# Notebook: a two-helix minibinder on a DUF1684 domain

This site poses a mixed problem. Its surface sets aromatic and greasy side chains among lysines and glutamates, with exposed backbone nearby. A binder has to bury the first group without leaving the charges unanswered.

The target is a DUF1684 domain-containing protein from the Asgard group; the sequence may be one domain of it. Every structure and every outcome here is computed, and no measured affinity supports any of them.

Target sequence: MNYEDMVLKAREEKDKFFRSHPYSPLTTEQKRNFKGLNYFEPDISYRYEVEIKKYEDQRKVSIRTSKGTVQDYIRWGFIEFERDGKINILSVFKQEGENYFFIPFKDKTTGKETYSAGRYIEVEDLGDNIYLLDFNFAYNPYCAYNDNWVCPLTPFENTLEIAIEAGEKKFHE

Starting design, 68 residues: QEEVSEEEFIKAIIRMFLQMFLQMLRFTYYDGENDEEYFEKIKGFFQYMMDILKKFREEEEEEDEEDQ

In silico complex, binder last:
Amino acid sequence: MNYEDMVLKAREEKDKFFRSHPYSPLTTEQKRNFKGLNYFEPDISYRYEVEIKKYEDQRKVSIRTSKGTVQDYIRWGFIEFERDGKINILSVFKQEGENYFFIPFKDKTTGKETYSAGRYIEVEDLGDNIYLLDFNFAYNPYCAYNDNWVCPLTPFENTLEIAIEAGEKKFHE
Amino acid sequence: QEEVSEEEFIKAIIRMFLQMFLQMLRFTYYDGENDEEYFEKIKGFFQYMMDILKKFREEEEEEDEEDQ
């Protein structure tokens, strides 16, 4: 299948899960009114292959949540990607003992087309310290849908100075 | 219009469900009192993901068999 069809097919499967699955993050009322998640059009130019560069001083950090609590992370390293004539940098975080990178971010779409508290993205390990970073799969924290969730907030350092016009758009007007 | 492999699509589905699973685990209050319900949620997520991947694989196999 071509790239655009792959992205749209994955979005269709997510919509099916959100609409009807018992473990959907939506409330019962939201499921009844659900018309699909909102997205930018698929754009392969937002797909990158990057290295994760470890910070020399991988310090522990406390990331505040939407409910005023904190979650502890290791500020593991950073990724770089080129767009709009700039080198853009995102710090990647992980909890101790886990191999999943957590990458919260904000950009120039934040609070306009996309959720006001920012979005999340994960990377795929391609081997040899190369990771797939594809913003077409950037997604909303569950807190974007309703107040039943507690979500880490984006650290200020992960505020991009460009517009990421890819991935999930805001759920509420 | 870049072509993507079956493996790339499968990885995208796995990644998407892992995202949802991790948000459920990280952002749900878990107090240790409902271990059975917690593990049933974990099993339910993985079973749903595996069912999607099985259907995709079966559709690919049927297409290959119909080609002469």
């Amino acid at each position: 299948m071509n790239y655009e069809d792959m992205v749209l097919k994955a979005r269709e499967e997510k919509d099916k899960f959100f609409r009807s699955h018992p473990y959907s993050p939506l409330t019962t009322e939201q499921k009844r009114n659900f018309k699909g998640l909102n997205y930018f059009e698929p754009d392969i130019s937002y797909r990158y292959e990057v290295e994760i560069k470890k910070y020399e001083d991988q310090r522990k950090v406390s990331i505040r949540t939407s409910k005023g609590t904190v979650q502890d992370y290791i500020r593991w390293g950073f990724i770089e990607f080129e767009r709009d004539g700039k080198i853009n940098i995102l710090s990647v975080f992980k909890q101790e003992g886990e191999n999943y990178f957590f990458i919260p971010f904000k950009d120039k779409t934040t609070g306009k087309e996309t959720y006001s508290a920012g979005r999340y993205i994960e990377v795929e390990d391609l081997g040899d310290n190369i990771y797939l970073l594809d913003f077409n799969f950037a997604y909303n924290p569950y807190c974007a849908y309703n107040d039943n969730w507690v979500c880490p907030l984006t650290p200020f350092e992960n505020t991009l100075e460009i517009a990421i016009e890819a991935g999930e758009k805001k759920f509420h007007e | 219009q870049e072509e993507v492999s079956e493996e790339e699509f499968i990885k995208a589905i796995i990644r998407m469900f892992l995202q949802m699973f991790l948000q459920m685990l990280r952002f749900t209050y878990y107090d240790g009192e409902n271990d059975e319900e917690y593990f049933e949620k974990i099993k339910g997520f993985f079973q749903y993901m595996m069912d999607i991947l099985k259907k995709f694989r079966e559709e690919e196999e049927e297409e290959d068999e119909e080609d002469q």

In the starting model, the binder's N-terminal loop lies by target residues Met1 and Tyr3. Helix 1 runs past target Lys14, Phe17, Glu122 and Tyr142, and helix 2 covers target Phe17, His21 and Tyr23. Each candidate below edits the current template, the best design so far.

## Q19A + L22R + Y30E

This candidate edits two helix 1 positions and one in the loop between the helices. Together the edits are predicted to be advantageous, and the candidate becomes the template. Gln19 hydrogen-bonds to target Glu122; Ala19 gives that up but still lies against Glu122 and Tyr139. Leu22 rests on target Tyr100, and Arg22 keeps that contact while adding a salt bridge to Glu122. Position 30 has no steady contact either way. The new charge pair probably helps, though the three edits are not separated.

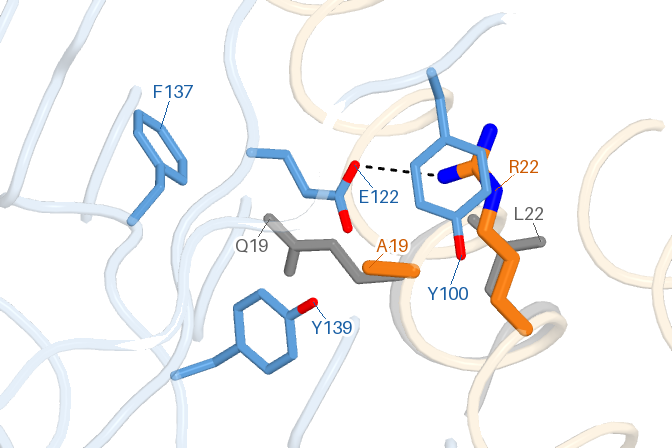
Q19A and L22R near target Tyr100, Glu122, Phe137 and Tyr139, with the old side chain in gray, the new one in orange and the target's residues in blue. Throughout, dashed lines are the polar contacts of just the one model drawn; the text counts only contacts that most of the models share.

## F17K + M20L + F56H

Two edits fall in helix 1 and one in helix 2. Predicted binding is weaker, so the template stays. The binder's Phe17 stacks against the target's own Phe17; Lys17 loses that and only grazes target Glu13. Leu20 keeps target Phe17, Phe18 and Tyr142 but drops Lys14. Position 56 makes no steady contact before or after. Swapping an aromatic ring for a charged chain beside a phenylalanine is a likely cost, but the edits came together.

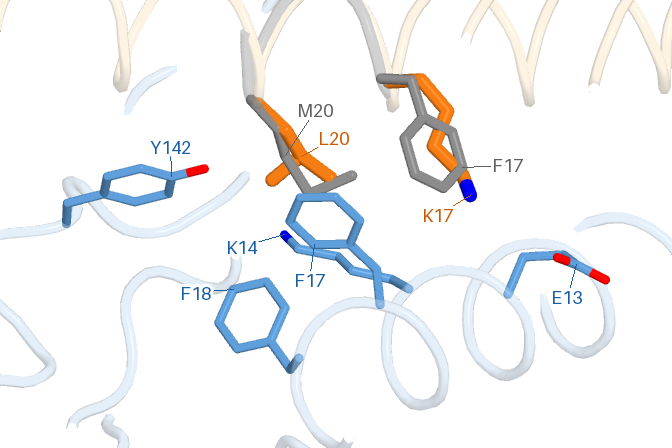
F17K and M20L near target Glu13, Lys14, Phe17, Phe18 and Tyr142.

## Q1N + R26N + T28A

These edits touch the N-terminus, the end of helix 1 and the loop after it. The set is predicted to be tolerated, with no clear change, and the template stays. Arg26 hydrogen-bonds to target Tyr100, while the shorter Asn26 has only faint contact there. Ala28 gains a contact with target Trp149, and Asn1 brushes Tyr3 and Ile44. The small loss and small gain may offset each other.

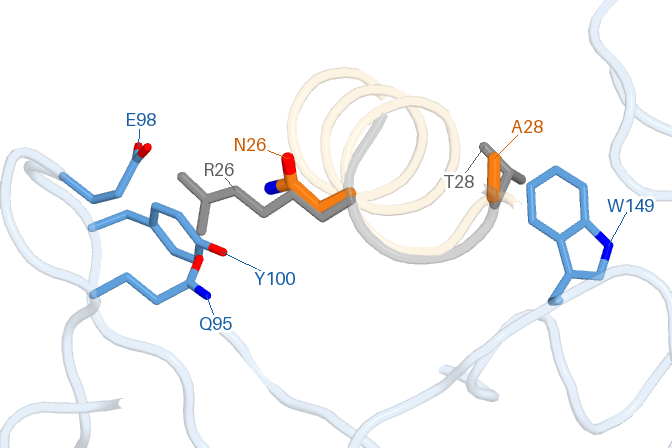
R26N and T28A near target Gln95, Glu98, Tyr100 and Trp149.

## A12Y + K41I

One edit sits in each helix. Predicted binding is about the same, and neither edit is carried forward. Ala12 touches only target Phe137. Tyr12 reaches Met6, Leu132, Asp134 and Phe137 and hydrogen-bonds to Asp134, yet the binder's Val4 loses target Met1. At position 41, lysine and isoleucine both lie against target Tyr23. The contacts don't show why the larger footprint of Tyr12 brings no predicted gain.

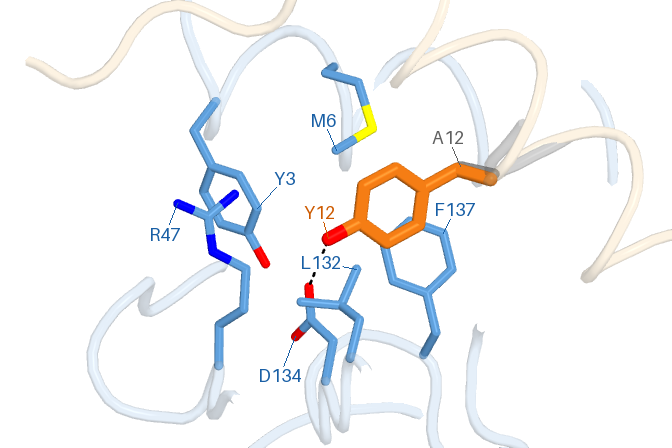
A12Y near target Tyr3, Met6, Arg47, Leu132, Asp134 and Phe137.

## Q23P + Y48E

Position 23 is in helix 1 and position 48 in helix 2. The pair is predicted to be severely damaging, and the template stays. Gln23 touches target Tyr120, Pro141 and Tyr142, and its side chain hydrogen-bonds to the backbone of Asn140 and Tyr142. Tyr48 covers target Phe17 and His21. The model no longer places the edited binder reliably, so its new contacts can't be read. Proline tends to break helices, which is a probable part of the trouble, but Y48E is not ruled out.

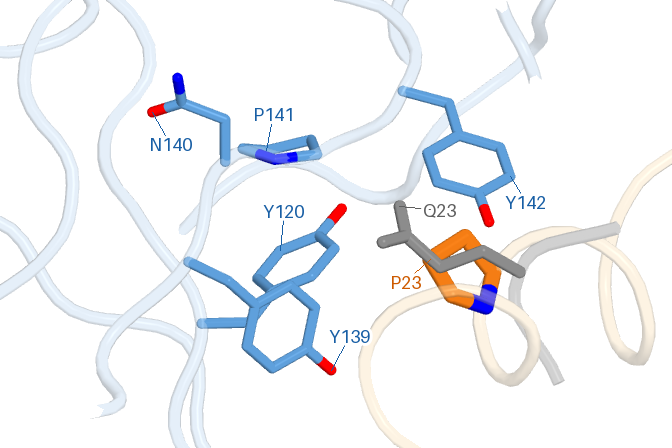
Q23P near target Tyr120, Tyr139, Asn140, Pro141 and Tyr142.

## M20S + Q23R

Both edits lie on helix 1, one turn apart. This candidate is expected to be a much weaker binder, and the template is unchanged. Met20 fills a spot beside target Lys14, Phe17, Phe18 and Tyr142; Ser20 keeps only Tyr142 and adds Tyr139. Arg23 gains a salt bridge to target Glu122 but gives up Gln23's hydrogen bonds to the target backbone. The short polar serine probably leaves greasy surface uncovered, though Q23R may share the blame.

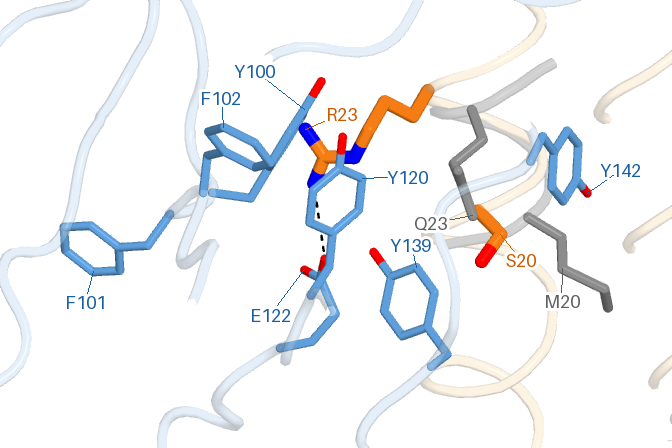
M20S and Q23R near target Tyr100, Phe101, Phe102, Tyr120, Glu122, Tyr139 and Tyr142.

## A12Q + K41L

The same two helix positions as in A12Y + K41I take different side chains. The edits are predicted to be tolerated, with no real change, and the template stays. Gln12 keeps target Phe137 and adds Met6. Leu41 holds target Tyr23 just as Lys41 does. Elsewhere the binder's Glu2 gains a salt bridge to target Arg47 while Lys11 loses one to Glu124, an exchange that may roughly balance.

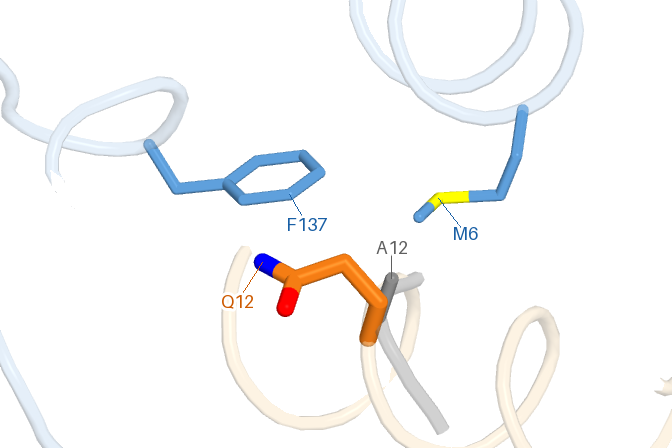
A12Q near target Met6 and Phe137.

## G44S + I52V

Both edits are in helix 2. They are predicted to be advantageous together, and both enter the template. Gly44 has only faint contact with target His21 and Tyr23, whereas Ser44 settles against Tyr23. Ile52 merely grazes target Glu13, and Val52 makes a firmer contact there. The binder's Phe45 loses Tyr23 in exchange. Better contact from two small side chains is a plausible reason, with no way to rank them.

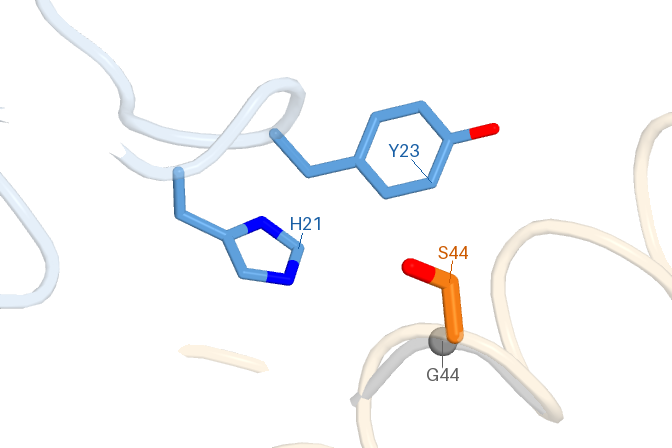
G44S near target His21 and Tyr23.

## E2R + E3L

These neighbors sit in the N-terminal loop. Predicted binding is about the same, and the template stays. Arg2 keeps the backbone pairing with target Tyr3 and the contact with Ile44, but its positive charge now lies close to target Arg47. Glu3 hydrogen-bonds to the backbone of target Met1; Leu3 trades that for contact with Asn2. The surviving backbone pairing may explain why so little changes.

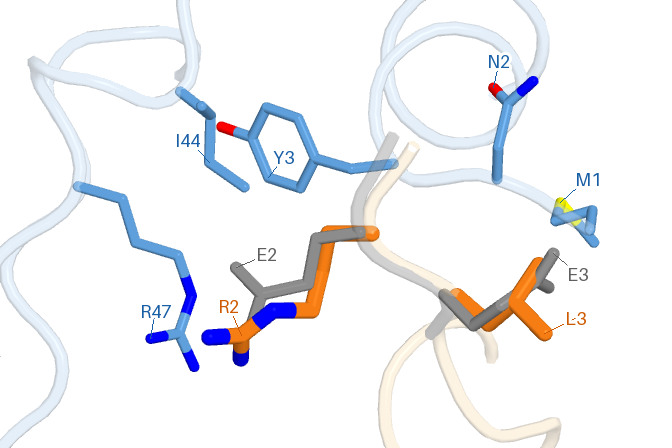
E2R and E3L near target Met1, Asn2, Tyr3, Ile44 and Arg47.

## F17Y + M20I

Helix 1 positions 17 and 20 change again, this time conservatively. Predicted binding is weaker, and the template stays. Tyr17 still meets the target's Phe17. Ile20 keeps target Phe17 and its backbone hydrogen bond to Tyr142, but loses Lys14 and Phe18. The branched isoleucine probably covers less than the long, flexible methionine, though the tyrosine's part is unknown.

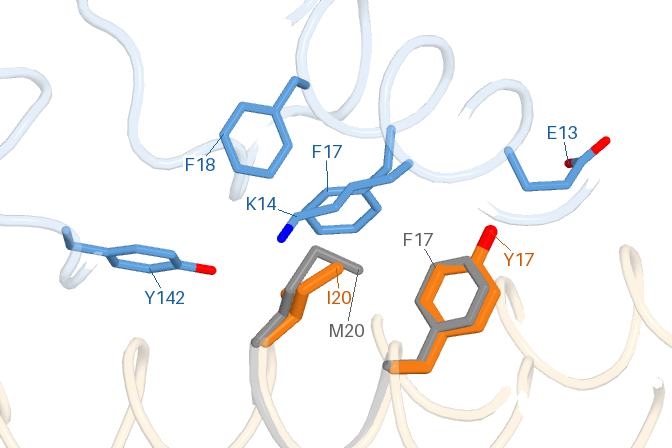
F17Y and M20I near target Glu13, Lys14, Phe17, Phe18 and Tyr142.

## F9V + F27D

Position 9 is near the start of helix 1, and position 27 is in the loop just after it. The pair is predicted to be advantageous, and both edits join the template. Val9 keeps target Met1 and Met6 but drops Lys9. Phe27 lies on Val150 and Pro152 and pairs with the backbone of Val150. Asp27 instead hydrogen-bonds through its side chain to the backbone of Tyr142 and touches Tyr142 and Cys151. That polar bond may help, but salt bridges from the binder's Glu8 and Lys11 disappear, so the contacts don't fully account for the gain.

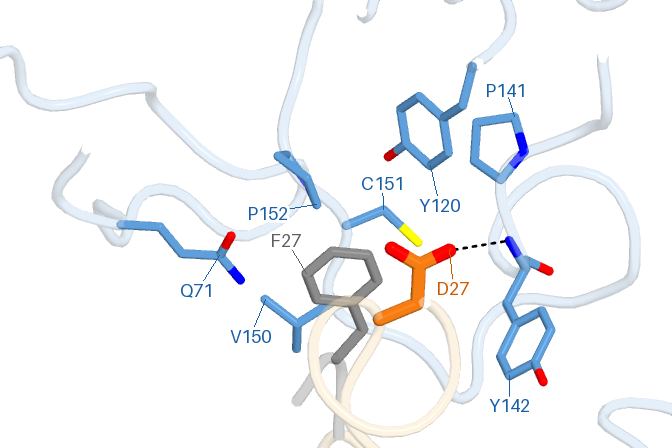
F27D near target Gln71, Tyr120, Pro141, Tyr142, Val150, Cys151 and Pro152.

## E2W + Q23I + Y48Q

The edits span the N-terminal loop and both helices. The candidate is expected to be a far weaker binder, and the template stays. Trp2 keeps the pairing with target Tyr3 but loses Glu2's salt bridge to Arg47. Ile23 still touches Tyr120, Tyr139 and Tyr142, without Gln23's hydrogen bond to the backbone of Asn140. Gln48 loses target Phe17 and His21. Several polar and aromatic contacts go at once, which probably matters more than any single one shown here.

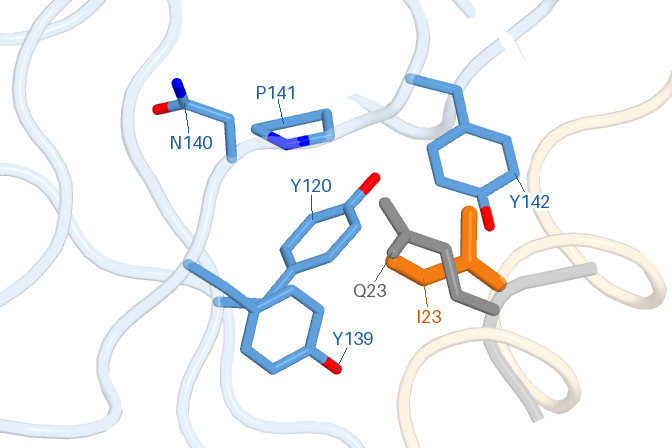
Q23I near target Tyr120, Tyr139, Asn140, Pro141 and Tyr142.

## Q1N + K41I

Both edits have appeared before, each with other partners. Here predicted binding is weaker, and the template stays. Asn1 only brushes target Asn2 and Glu4, and Ile41 lies against Tyr23 as Lys41 does. Elsewhere, Ile13 loses target Ala10 and Arg15 loses its packing against Glu124, while other residues gain contacts. Nothing at the edited positions clearly explains the drop.

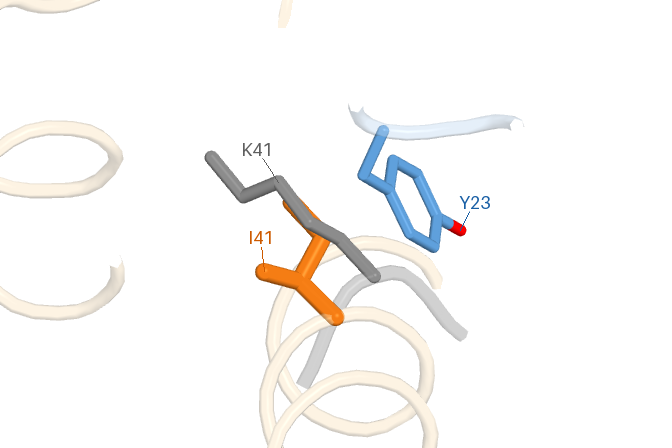
K41I near target Tyr23.

## M24V + R26N + Y48E

Two edits are near the end of helix 1 and one is in helix 2. Together they are predicted to be severely damaging, and the template stays. Val24 keeps target Tyr142. Arg26 now has a salt bridge to target Glu122, a hydrogen bond to Tyr139 and contact with Phe102 and Pro152; Asn26 only grazes Gln95. Glu48 loses target Phe17 and His21. Losing the arginine's charge and the tyrosine's ring is the likely cost, in unknown shares.

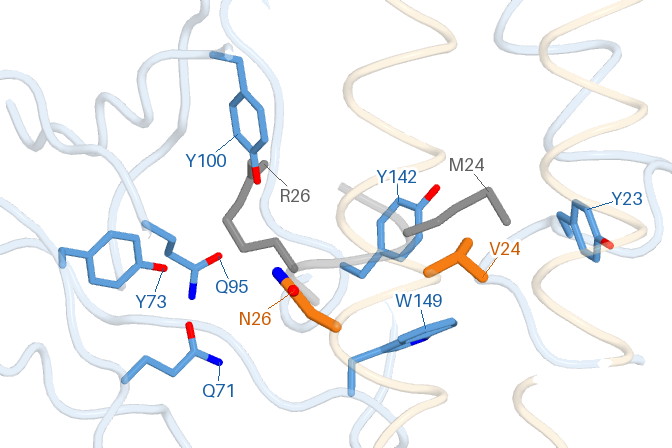
M24V and R26N near target Tyr23, Gln71, Tyr73, Gln95, Tyr100, Tyr142 and Trp149.

## E2R + I13L

One edit is in the N-terminal loop, the other in helix 1. They are predicted to be tolerated, with no clear change, and the template stays. Arg2 keeps its backbone pairing with target Tyr3 but gives up Glu2's salt bridge to Arg47. Leu13 retains Ala10 and adds Lys9 and Glu13. The added contact may offset the lost charge pair.

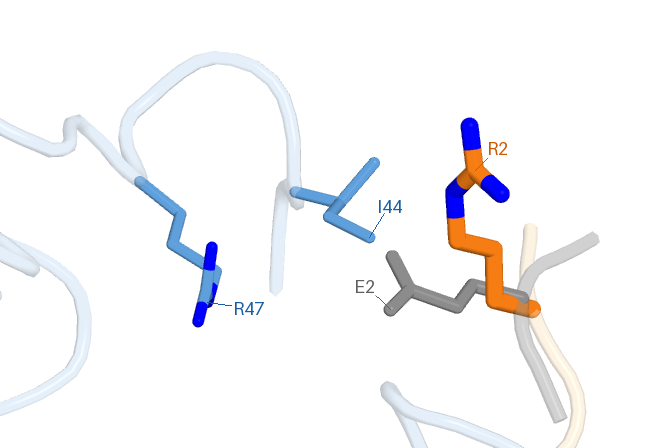
E2R near target Ile44 and Arg47.

## The design that stands

The best design is the template set by F9V + F27D, which also carries Q19A, L22R, Y30E, G44S and I52V. It is expected to be a far stronger binder than the starting design.

Final design: QEEVSEEEVIKAIIRMFLAMFRQMLRDTYEDGENDEEYFEKIKSFFQYMMDVLKKFREEEEEEDEEDQ

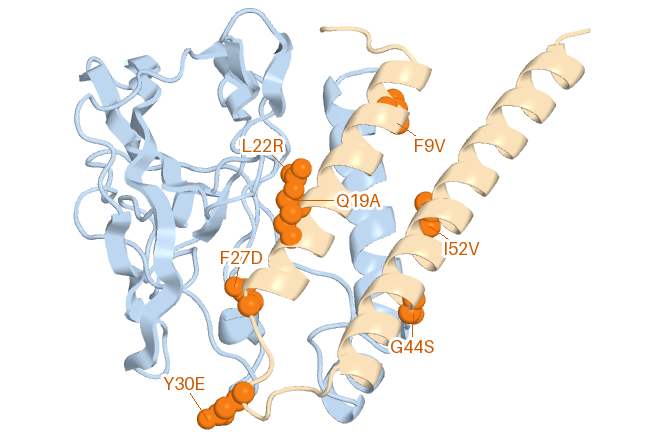
The whole final complex, with the target in pale blue, the binder in pale orange and the side chains that differ from the start as orange spheres.

## What this target wants from a binder

The predictions favor a greasy, aromatic core with polar groups around it. On helix 1, they favor phenylalanine at 17 and methionine at 20, facing target Phe17 and Lys14. Every replacement there came in a weaker candidate, though the two positions always changed together. Glutamine at 23, bonded to the target backbone, and tyrosine at 48, over Phe17 and His21, also look worth keeping: every candidate that changed either was far weaker, but always with other edits.

Near target Glu122, the predictions favor arginine at 22 and, in the final setting, at 26. Asparagine at 26 was tolerated earlier, when the arginine made fewer contacts. Aspartate at 27 and small side chains at 44 and 52 arrived in improved candidates, so they are reasonable choices rather than proven causes.

Positions 2, 12 and 41 look more forgiving, although tryptophan at 2 and isoleucine at 41 each appeared in a weaker candidate. What to avoid is proline within helix 1, a charge in place of the aromatic ring at 17 or 48, and the assumption that more contacts mean stronger predicted binding.